Mutating an antibody against an archaeal DUF1653 protein

Target, an archaeal DUF1653 domain-containing protein or one domain of it: MEEIKRGIYRDYKGALYMVICVAKYSENLEELVVYKATIGDWNIWAKPKCKFLEEIAVNGKKVPRYKYDGPIPGSR

Starting antibody Fv: VH: QVQLVQSGSELKKPGASVKVSCKASEYTFTDESMNWVKQAPGQGFEWMGWINTESGNPTYAQGFTGRFVFSLDTSVSTAYLQISSLKAEDTATYYCANMVKYAFAYWGQGTTVTVSS VL: DVVMTQTPPSLPVNPGEPASISCRSSQSLTDILGDTYLHWYLQKPGQSPQLLIYKASNGFSGVPDRFSGSGSGTDFTLKISWVEAEDVGVYFCSQSMQFPFTFGGGTKLEIK

Folding the sequences together gives this model.
Amino acid sequence: MEEIKRGIYRDYKGALYMVICVAKYSENLEELVVYKATIGDWNIWAKPKCKFLEEIAVNGKKVPRYKYDGPIPGSR
Amino acid sequence: QVQLVQSGSELKKPGASVKVSCKASEYTFTDESMNWVKQAPGQGFEWMGWINTESGNPTYAQGFTGRFVFSLDTSVSTAYLQISSLKAEDTATYYCANMVKYAFAYWGQGTTVTVSS
Amino acid sequence: DVVMTQTPPSLPVNPGEPASISCRSSQSLTDILGDTYLHWYLQKPGQSPQLLIYKASNGFSGVPDRFSGSGSGTDFTLKISWVEAEDVGVYFCSQSMQFPFTFGGGTKLEIK
């Protein structure tokens, strides 16, 4: 099982997201990636780990939905 | 105490390139990302992005995804900002800065790049 | 982008008098956990900026107690309980809640 790094991720459009942690959904133990968007809204979101790690088709080419882009600034 | 010492000010012509250095001391260089901030004459600040000093992965703010390159030489604890194809609008003072508690706690002294014909 | 609006743009003050600077953000800078990502800086003439207040109300190391910050959400205030000659310069607020990190336009503090 791949480990999710905490930090900044970039989607294929260039938008940045901050991964805070990985939680377990108490009802079925599914792992959820907990993150916040960096654009327009500070809500905290959760996404199934497999969906967070999936590849998507962009212009006929498979790319990661979210690519790790480094640690959160000032958090170290 | 953390110190960030930048290279000296430069006078350049349009179309040239410049490479600004920022040498860090009094802390472990790879422990904190290095940010770059632009201050145009008589104006406020514009965050340009940062570079992860452990991995070397840069992150650029949207207005700085083209002619601007962040790089490192970890052997001398130094971060670099390179600007290619210089334009008059690049005339500014450029700062390197470290963040602590999500604020820019430590700043270099600034490097003024002047672009004129 | 989060727009940071400072008022006033210029603030002439007599030595020994209080000063107050306002910063307003276009979006809340206070997250659901109650943390606030608003910071204050001073740029003295000919110098690089220095951090005064982080996370709205916390004085940075070495900053005199006469500097204080307050506010949450979208409205923030920096207060100087009495102004000294060494306080002249341009004061900036900034936010680090969302990318890109953005700064206010500045408030120039001058001695009358």
């Amino acid at each position: 099982m791949e480990e999710i790094k905490r930090g900044i991720y970039r989607d294929y459009k260039g938008a940045l997201y901050m991964v805070i942690c990985v939680a377990k959904y108490s009802e079925n133990l599914e792992e959820l990636v907990v993150y916040k968007a960096t654009i327009g809204d500070w809500n905290i979101w959760a996404k199934p780990k497999c969906k967070f790690l999936e590849e998507i088709a962009v212009n006929g080419k498979k790319v990661p939905r979210y690519k790790y882009d480094g640690p959160i600034p000032g958090s170290r | 105490q953390v110190q960030l010492v930048q290279s000296g000010s430069e006078l350049k012509k349009p179309g040239a390139s410049v490479k600004v250095s920022c040498k860090a001391s009094e802390y472990t260089f790879t422990d904190e990302s290095m940010n770059w901030v632009k201050q145009a004459p008589g104006q406020g600040f514009e965050w340009m992005g940062w570079i992860n000093t452990e991995s070397g992965n840069p992150t650029y703010a949207q207005g700085f995804t083209g002619r601007f390159v962040f790089s490192l030489d970890t052997s001398v604890s130094t971060a670099y900002l390179q600007i290619s194809s210089l334009k008059a609008e690049d005339t500014a003072t450029y700062y390197c800065a470290n963040m602590v508690k999500y604020a820019f706690a430590y700043w270099g002294q600034g490097t003024t790049v002047t672009v004129s014909s | 982008d989060v727009v940071m609006t400072q008022t006033p743009p210029s603030l002439p003050v007599n030595p020994g008098e209080p000063a107050s600077i306002s910063c307003r953000s276009s979006q809340s800078l206070t997250d659901i956990l109650g943390d606030t990502y608003l910071h204050w800086y001073l740029q003295k003439p000919g110098q690089s900026p220095q951090l005064l207040i982080y996370k709205a109300s916390n004085g940075f190391s070495g900053v005199p107690d006469r500097f204080s910050g307050s506010g949450s959400g979208t409205d923030f205030t920096l207060k100087i309980s009495w102004v000294e000659a060494e306080d002249v310069g341009v004061y900036f607020c900034s936010q680090s809640m969302q990318f890109p990190f953005t700064f206010g336009g500045g408030t120039k503090l001058e001695i009358k």

The site combines strand residues such as Ile8, Leu16 and Ile20 with two loop regions, Thr38 to Ile44 and Pro71 to Arg76. Antibody residues are marked HC (heavy chain) or LC (light chain), and unmarked residues are the target's. Numbering is sequential along each chain. All structures are modelled, and every effect comes from a computed assessment of the interface, not a measurement. Each design is compared with its parent, the best design so far.

What happens with HC Asn52 to Tyr and LC Gln98 to Ile?

Prediction: Binding is stronger, and this design becomes the parent. In CDR-H2, HC Asn52 only grazes Gly70 and Pro71, whereas tyrosine lies against both and Asp69, and hydrogen bonds to the Pro71 backbone. LC Ile98, in CDR-L3, settles against Trp42. Either mutation could contribute.

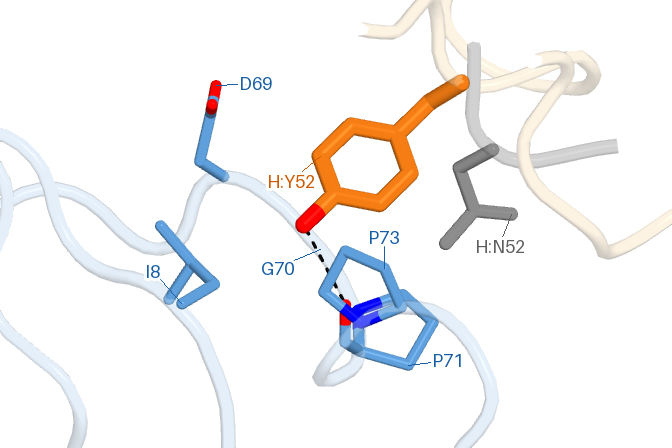
HC Asn52 to Tyr near Asp69, Gly70 and Pro71, with the old side chain gray, the new orange and the target blue. Throughout, dashed lines are the polar contacts of just the one model drawn; the text follows the consensus of the predictions, so the two can differ.

What about HC Pro58 to Ile with HC Met99 to Ile?

Prediction: The effect is negative, so the parent stays. HC Ile58 adds a backbone hydrogen bond to Arg10, and HC Ile99 in CDR-H3 keeps methionine's contacts with Pro73 and Gly74. Elsewhere, LC Phe99 loses Ile8 and Thr38, which may outweigh the gains.

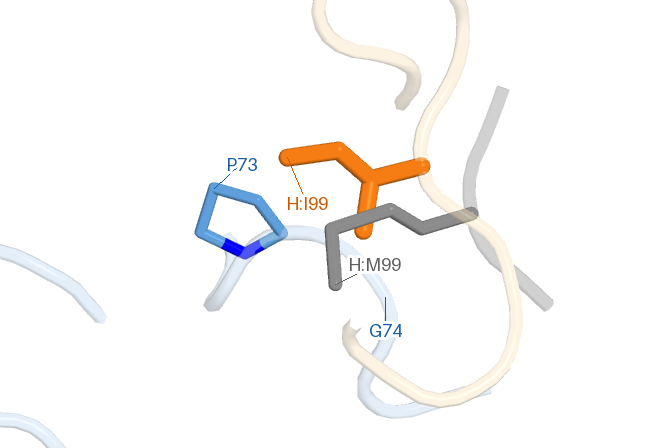
HC Met99 to Ile beside Pro73 and Gly74.

How does HC Trp50 to Tyr fare?

Prediction: The modelled interaction gets stronger, and the mutation is kept. Both rings rest on Pro73. The smaller one may let the neighbouring light chain sit better: LC Phe99 gives up Ile8 but gains Leu16 and a backbone hydrogen bond with Thr38.

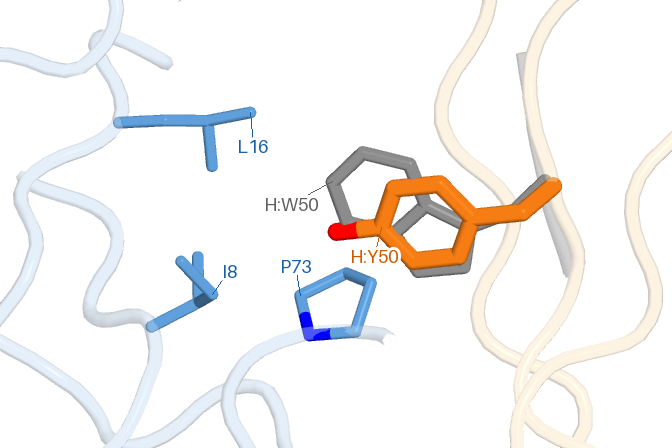
HC Trp50 to Tyr with Ile8, Leu16 and Pro73.

What follows from HC Asn57 to Lys and HC Tyr102 to Thr?

Prediction: Binding is weaker, and neither is kept. The lysine trades a hydrogen bond to the Asp69 backbone for a salt bridge with Asp69, but approaches the like-charged Arg10. In CDR-H3, threonine retains the backbone bond to Gly74 without tyrosine's packing against Gly74 and Ser75. Either drawback could matter.

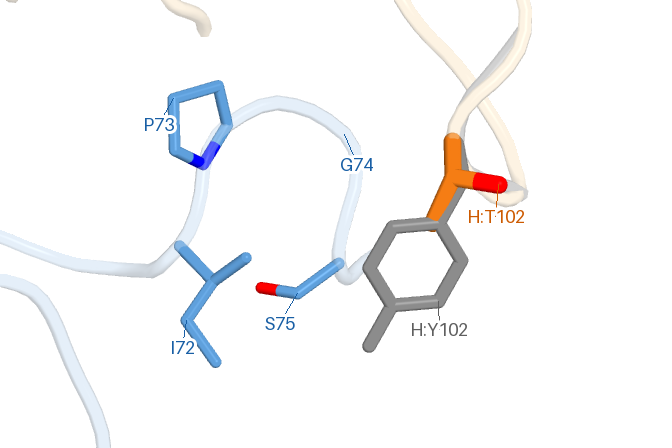
HC Tyr102 to Thr beside Gly74 and Ser75.

And HC Tyr52 to Leu with LC Ser28 to Asn?

Prediction: The parent binds more strongly and stays. Leucine still meets Gly70 and Pro71, but loses Asp69 and has no hydroxyl for the Pro71 backbone, a likely cost. In CDR-L1, a faint contact with Trp42 also disappears.

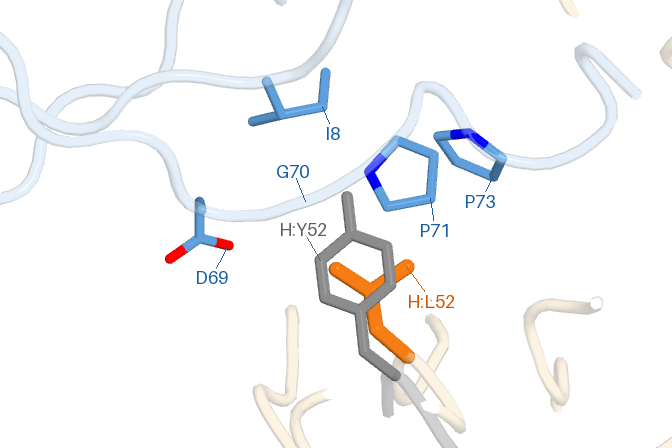
HC Tyr52 to Leu near Asp69, Gly70 and Pro71.

What do HC Tyr50 to Arg and HC Tyr52 to Gly do?

Prediction: The effect is strongly negative, and the design is dropped. No reliable bound arrangement emerges, so new contacts cannot be read. Removing both rings plausibly leaves the stretch from Asp69 to Pro73 poorly supported.

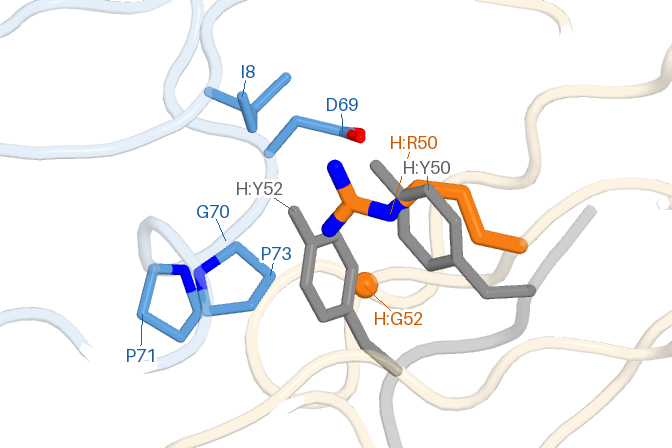
HC Tyr50 to Arg and HC Tyr52 to Gly near Pro71 and Pro73.

What comes of LC Leu33 to Tyr and LC Phe99 to Leu?

Prediction: Binding is much weaker, so the parent stands. LC Phe99 spans Leu16, Thr38 and Pro73, while leucine reaches only Thr38 and loses the backbone bond there. LC Tyr33 merely brushes Cys21. The missing ring is the likelier cause, though it is not isolated.

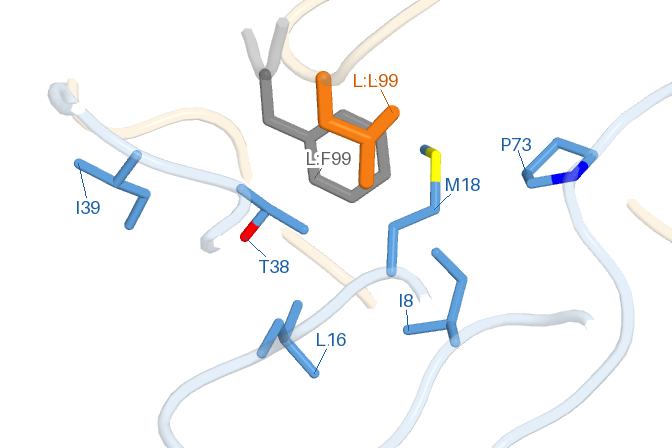
LC Phe99 to Leu among Leu16, Thr38 and Pro73.

How about HC Tyr102 to Ser with LC Phe99 to Gln?

Prediction: The modelled interaction gets weaker, and both are discarded. The backbone bonds to Gly74 and Thr38 survive. However, the serine no longer lies against Gly74 and Ser75, and the glutamine misses Leu16 and Pro73, suggesting that backbone bonds cannot replace ring packing.

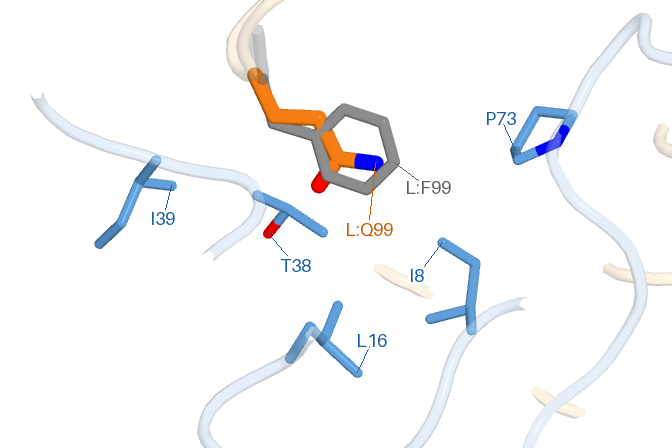
LC Phe99 to Gln among Leu16, Thr38 and Pro73.

What results from HC Tyr50 to Phe and LC Phe99 to Ile?

Prediction: A large negative effect rules this design out. HC Phe50 keeps the Pro73 contact. LC Ile99 picks up Met18 but loses Leu16, Pro73 and the Thr38 backbone bond. Hydrophobicity alone seems insufficient there, although the hydroxyl lost from HC Tyr50 could also matter.

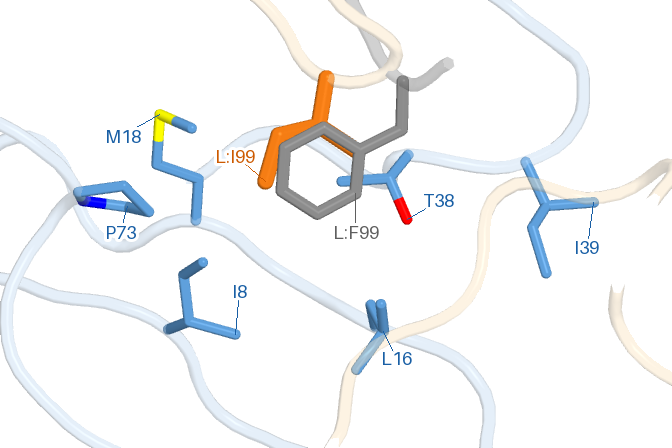
LC Phe99 to Ile among Leu16, Met18, Thr38 and Pro73.

What happens with LC Gln27 to Trp and LC Ile98 to Gln?

Prediction: Binding is stronger, making this the new parent. In CDR-L1, tryptophan replaces a glancing contact with Gly40 and Asp41 by packing against Trp42, which framework LC Val2 now also meets. The restored LC Gln98 leaves Ile39, touches Trp42 and hydrogen bonds to the Thr38 backbone. Enclosing Trp42 probably helps, but the mutations share the credit.

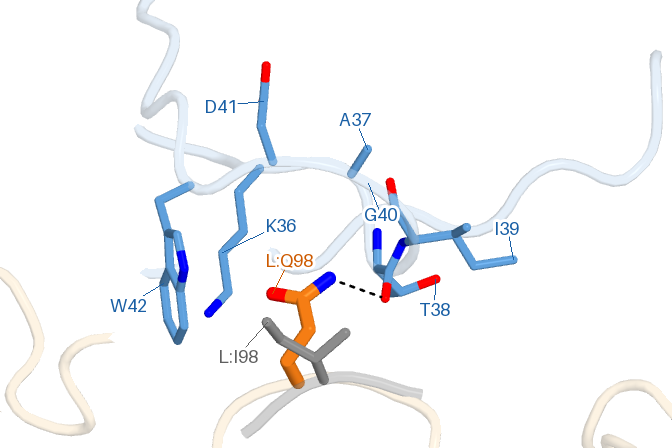
LC Ile98 to Gln near Thr38, Ile39 and Trp42.

Does HC Thr59 to Val make a difference?

Prediction: The effect is neutral, and threonine stays. These similarly shaped CDR-H2 side chains both touch Leu16, so the hydroxyl appears dispensable.

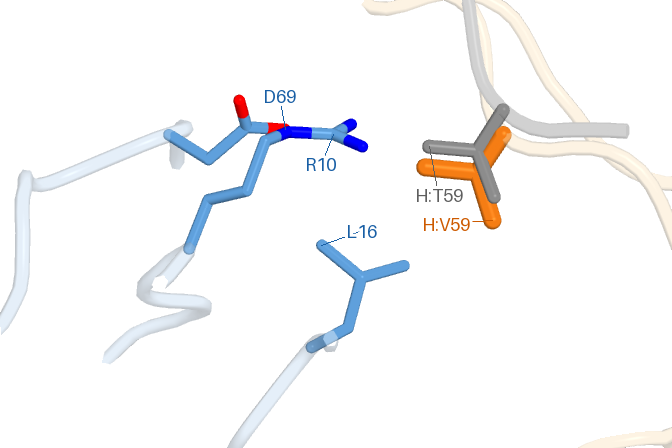
HC Thr59 to Val with Arg10, Leu16 and Asp69.

What does LC Phe99 to Lys do?

Prediction: The modelled interaction gets far weaker, and the mutation is rejected. In this parent the ring sits among Ile8, Leu16, Thr38 and Pro73, whereas lysine yields no dependable model of the complex. A flexible, charged chain probably suits this largely nonpolar patch poorly.

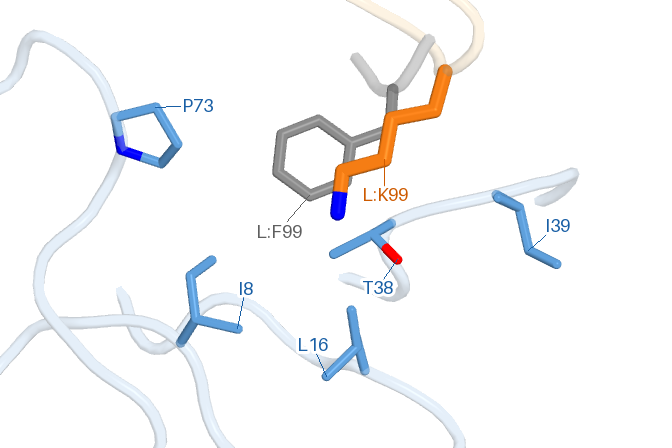
LC Phe99 to Lys among Ile8, Leu16, Thr38 and Pro73.

And LC Phe101 to Tyr?

Prediction: Binding is about the same, so the parent remains. This CDR-L3 ring eases away from Pro73, and LC Ile32 loses Ile44. A new hydrogen bond from LC Tyr37 to Arg6 may compensate.

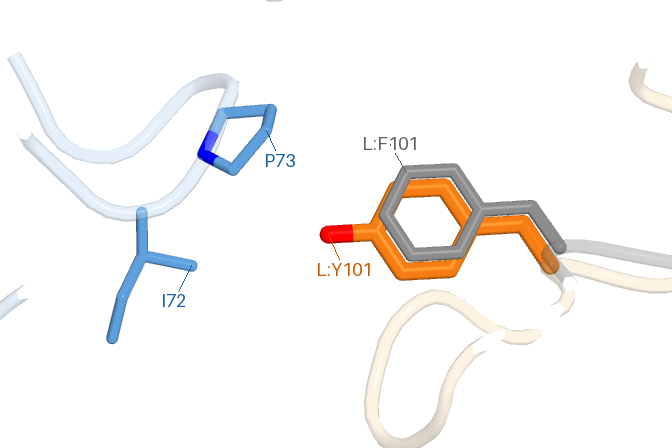
LC Phe101 to Tyr beside Ile72 and Pro73.

What if HC Thr59 to Val and LC Phe101 to Tyr are combined?

Prediction: The effect is neutral, and neither is adopted. Valine holds Leu16, while the tyrosine only skims Ile72 and Pro73. Contacts with Gly74 and Ile44 are lost elsewhere, so the contacts do not explain the tie.

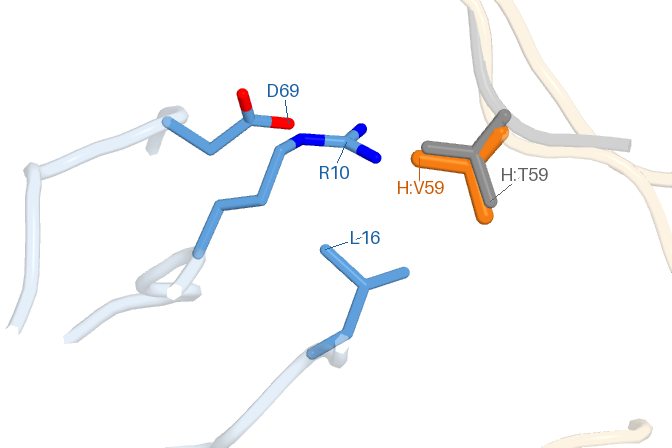
HC Thr59 to Val near Leu16 and Asp69.

How does HC Thr59 to Val fare with LC Leu33 to Phe?

Prediction: The modelled interaction hardly changes, and the parent stays. Valine again meets Leu16. The CDR-L1 phenylalanine keeps Ile20 and adds Cys21, but neighbouring LC Ile32 loses Ile44, perhaps cancelling the gain.

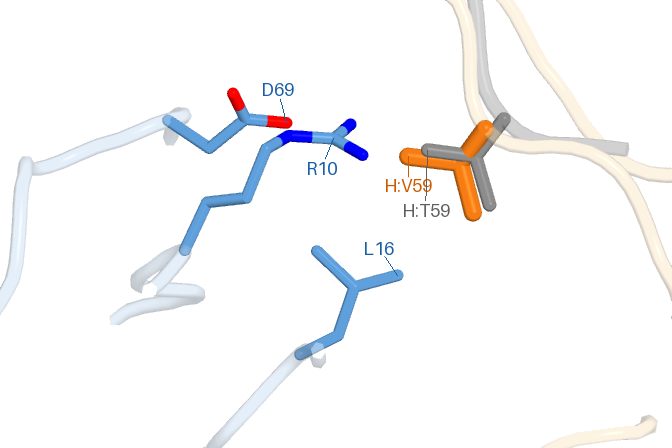
HC Thr59 to Val near Arg10 and Leu16.

What about HC Tyr52 to Leu with HC Val100 to Ser?

Prediction: Binding is weaker, and both are dropped. Leucine only grazes Asp69, Gly70 and Pro71 and lacks the hydrogen bond. HC residue 100 has little contact with Gly74 and Arg76 either way, which points to the lost tyrosine.

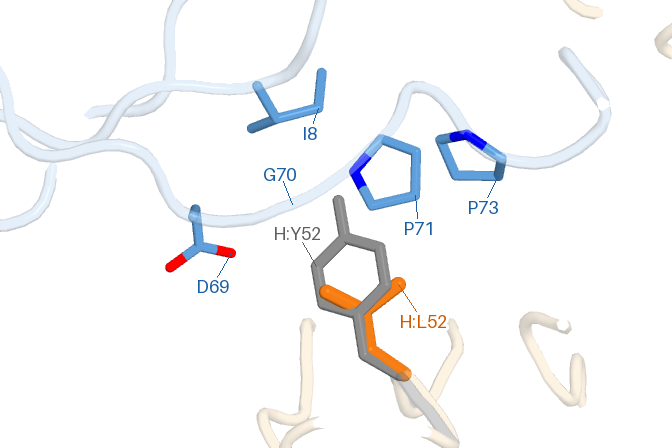
HC Tyr52 to Leu beside Asp69, Gly70 and Pro71.

What follows from HC Tyr52 to Glu?

Prediction: The effect is negative, so tyrosine stays. Glutamate touches only Pro71, without bonding to its backbone, and brings negative charge toward Asp69. Since uncharged leucine also accompanies weaker binding, losing the ring and hydroxyl is the likely common cause.

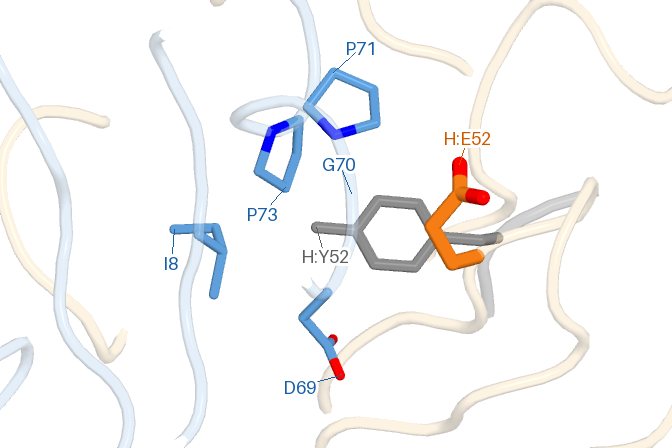
HC Tyr52 to Glu beside Asp69, Gly70 and Pro71.

What comes of HC Ser55 to Asn with HC Thr59 to Val?

Prediction: Binding is essentially unchanged, and the parent is retained. Valine keeps Leu16. HC Ser55 has no lasting contact, while asparagine hydrogen bonds to the Asp69 backbone, and HC Asn57 also engages Asp69. These polar bonds may simply replace bonds to water.

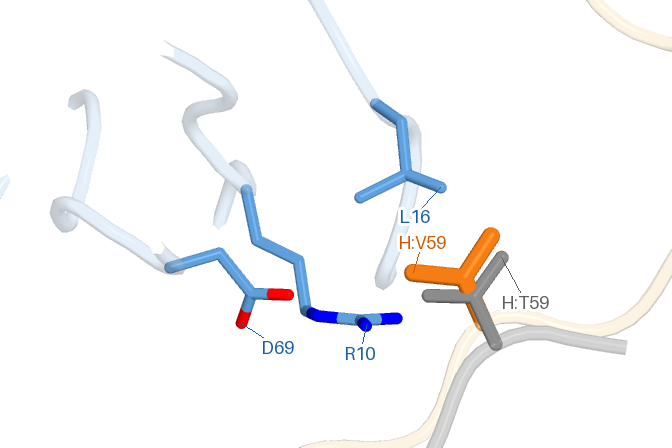
HC Thr59 to Val alongside Arg10, Leu16 and Asp69.

The best design overall carries HC Trp50 to Tyr, HC Asn52 to Tyr and LC Gln27 to Trp, with LC Gln98 restored. Its predicted binding is far stronger than the starting antibody's, and its modelled interface is moderately confident.

Final sequence: VH: QVQLVQSGSELKKPGASVKVSCKASEYTFTDESMNWVKQAPGQGFEWMGYIYTESGNPTYAQGFTGRFVFSLDTSVSTAYLQISSLKAEDTATYYCANMVKYAFAYWGQGTTVTVSS VL: DVVMTQTPPSLPVNPGEPASISCRSSWSLTDILGDTYLHWYLQKPGQSPQLLIYKASNGFSGVPDRFSGSGSGTDFTLKISWVEAEDVGVYFCSQSMQFPFTFGGGTKLEIK

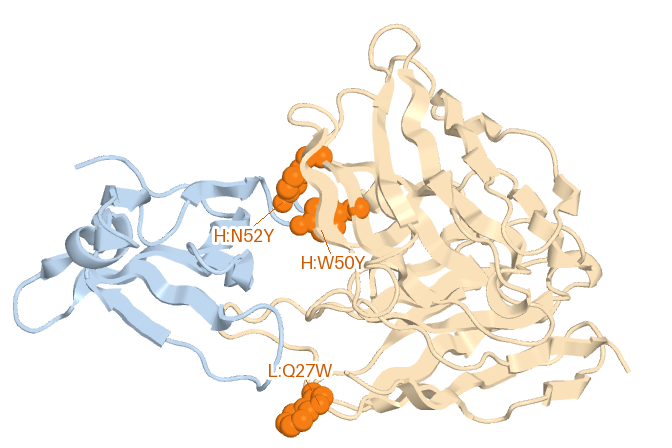
The final complex, with the target pale blue, the antibody pale orange and side chains that differ from the start as orange spheres.

What does this target want from a binder?

The predictions favor aromatic side chains against its nonpolar patches and proline-rich loop. LC Phe99 bridges Ile8, Leu16, Thr38 and Pro73, and every design replacing it has weaker predicted binding. HC Tyr52 supplies both a ring and a hydrogen bond at Pro71, and tyrosine is preferred to tryptophan at HC 50, against Pro73. LC Trp27 and LC Gln98 are favored as a pair around Trp42. HC Tyr102 along Gly74 and Ser75 looks worth keeping, though it is never mutated alone.

The predictions argue against charged or non-aromatic replacements at HC 52 and LC 99. Conservative swaps at HC 59 and LC 101 are tolerated, and extra polar contacts at Asp69 bring no computed gain.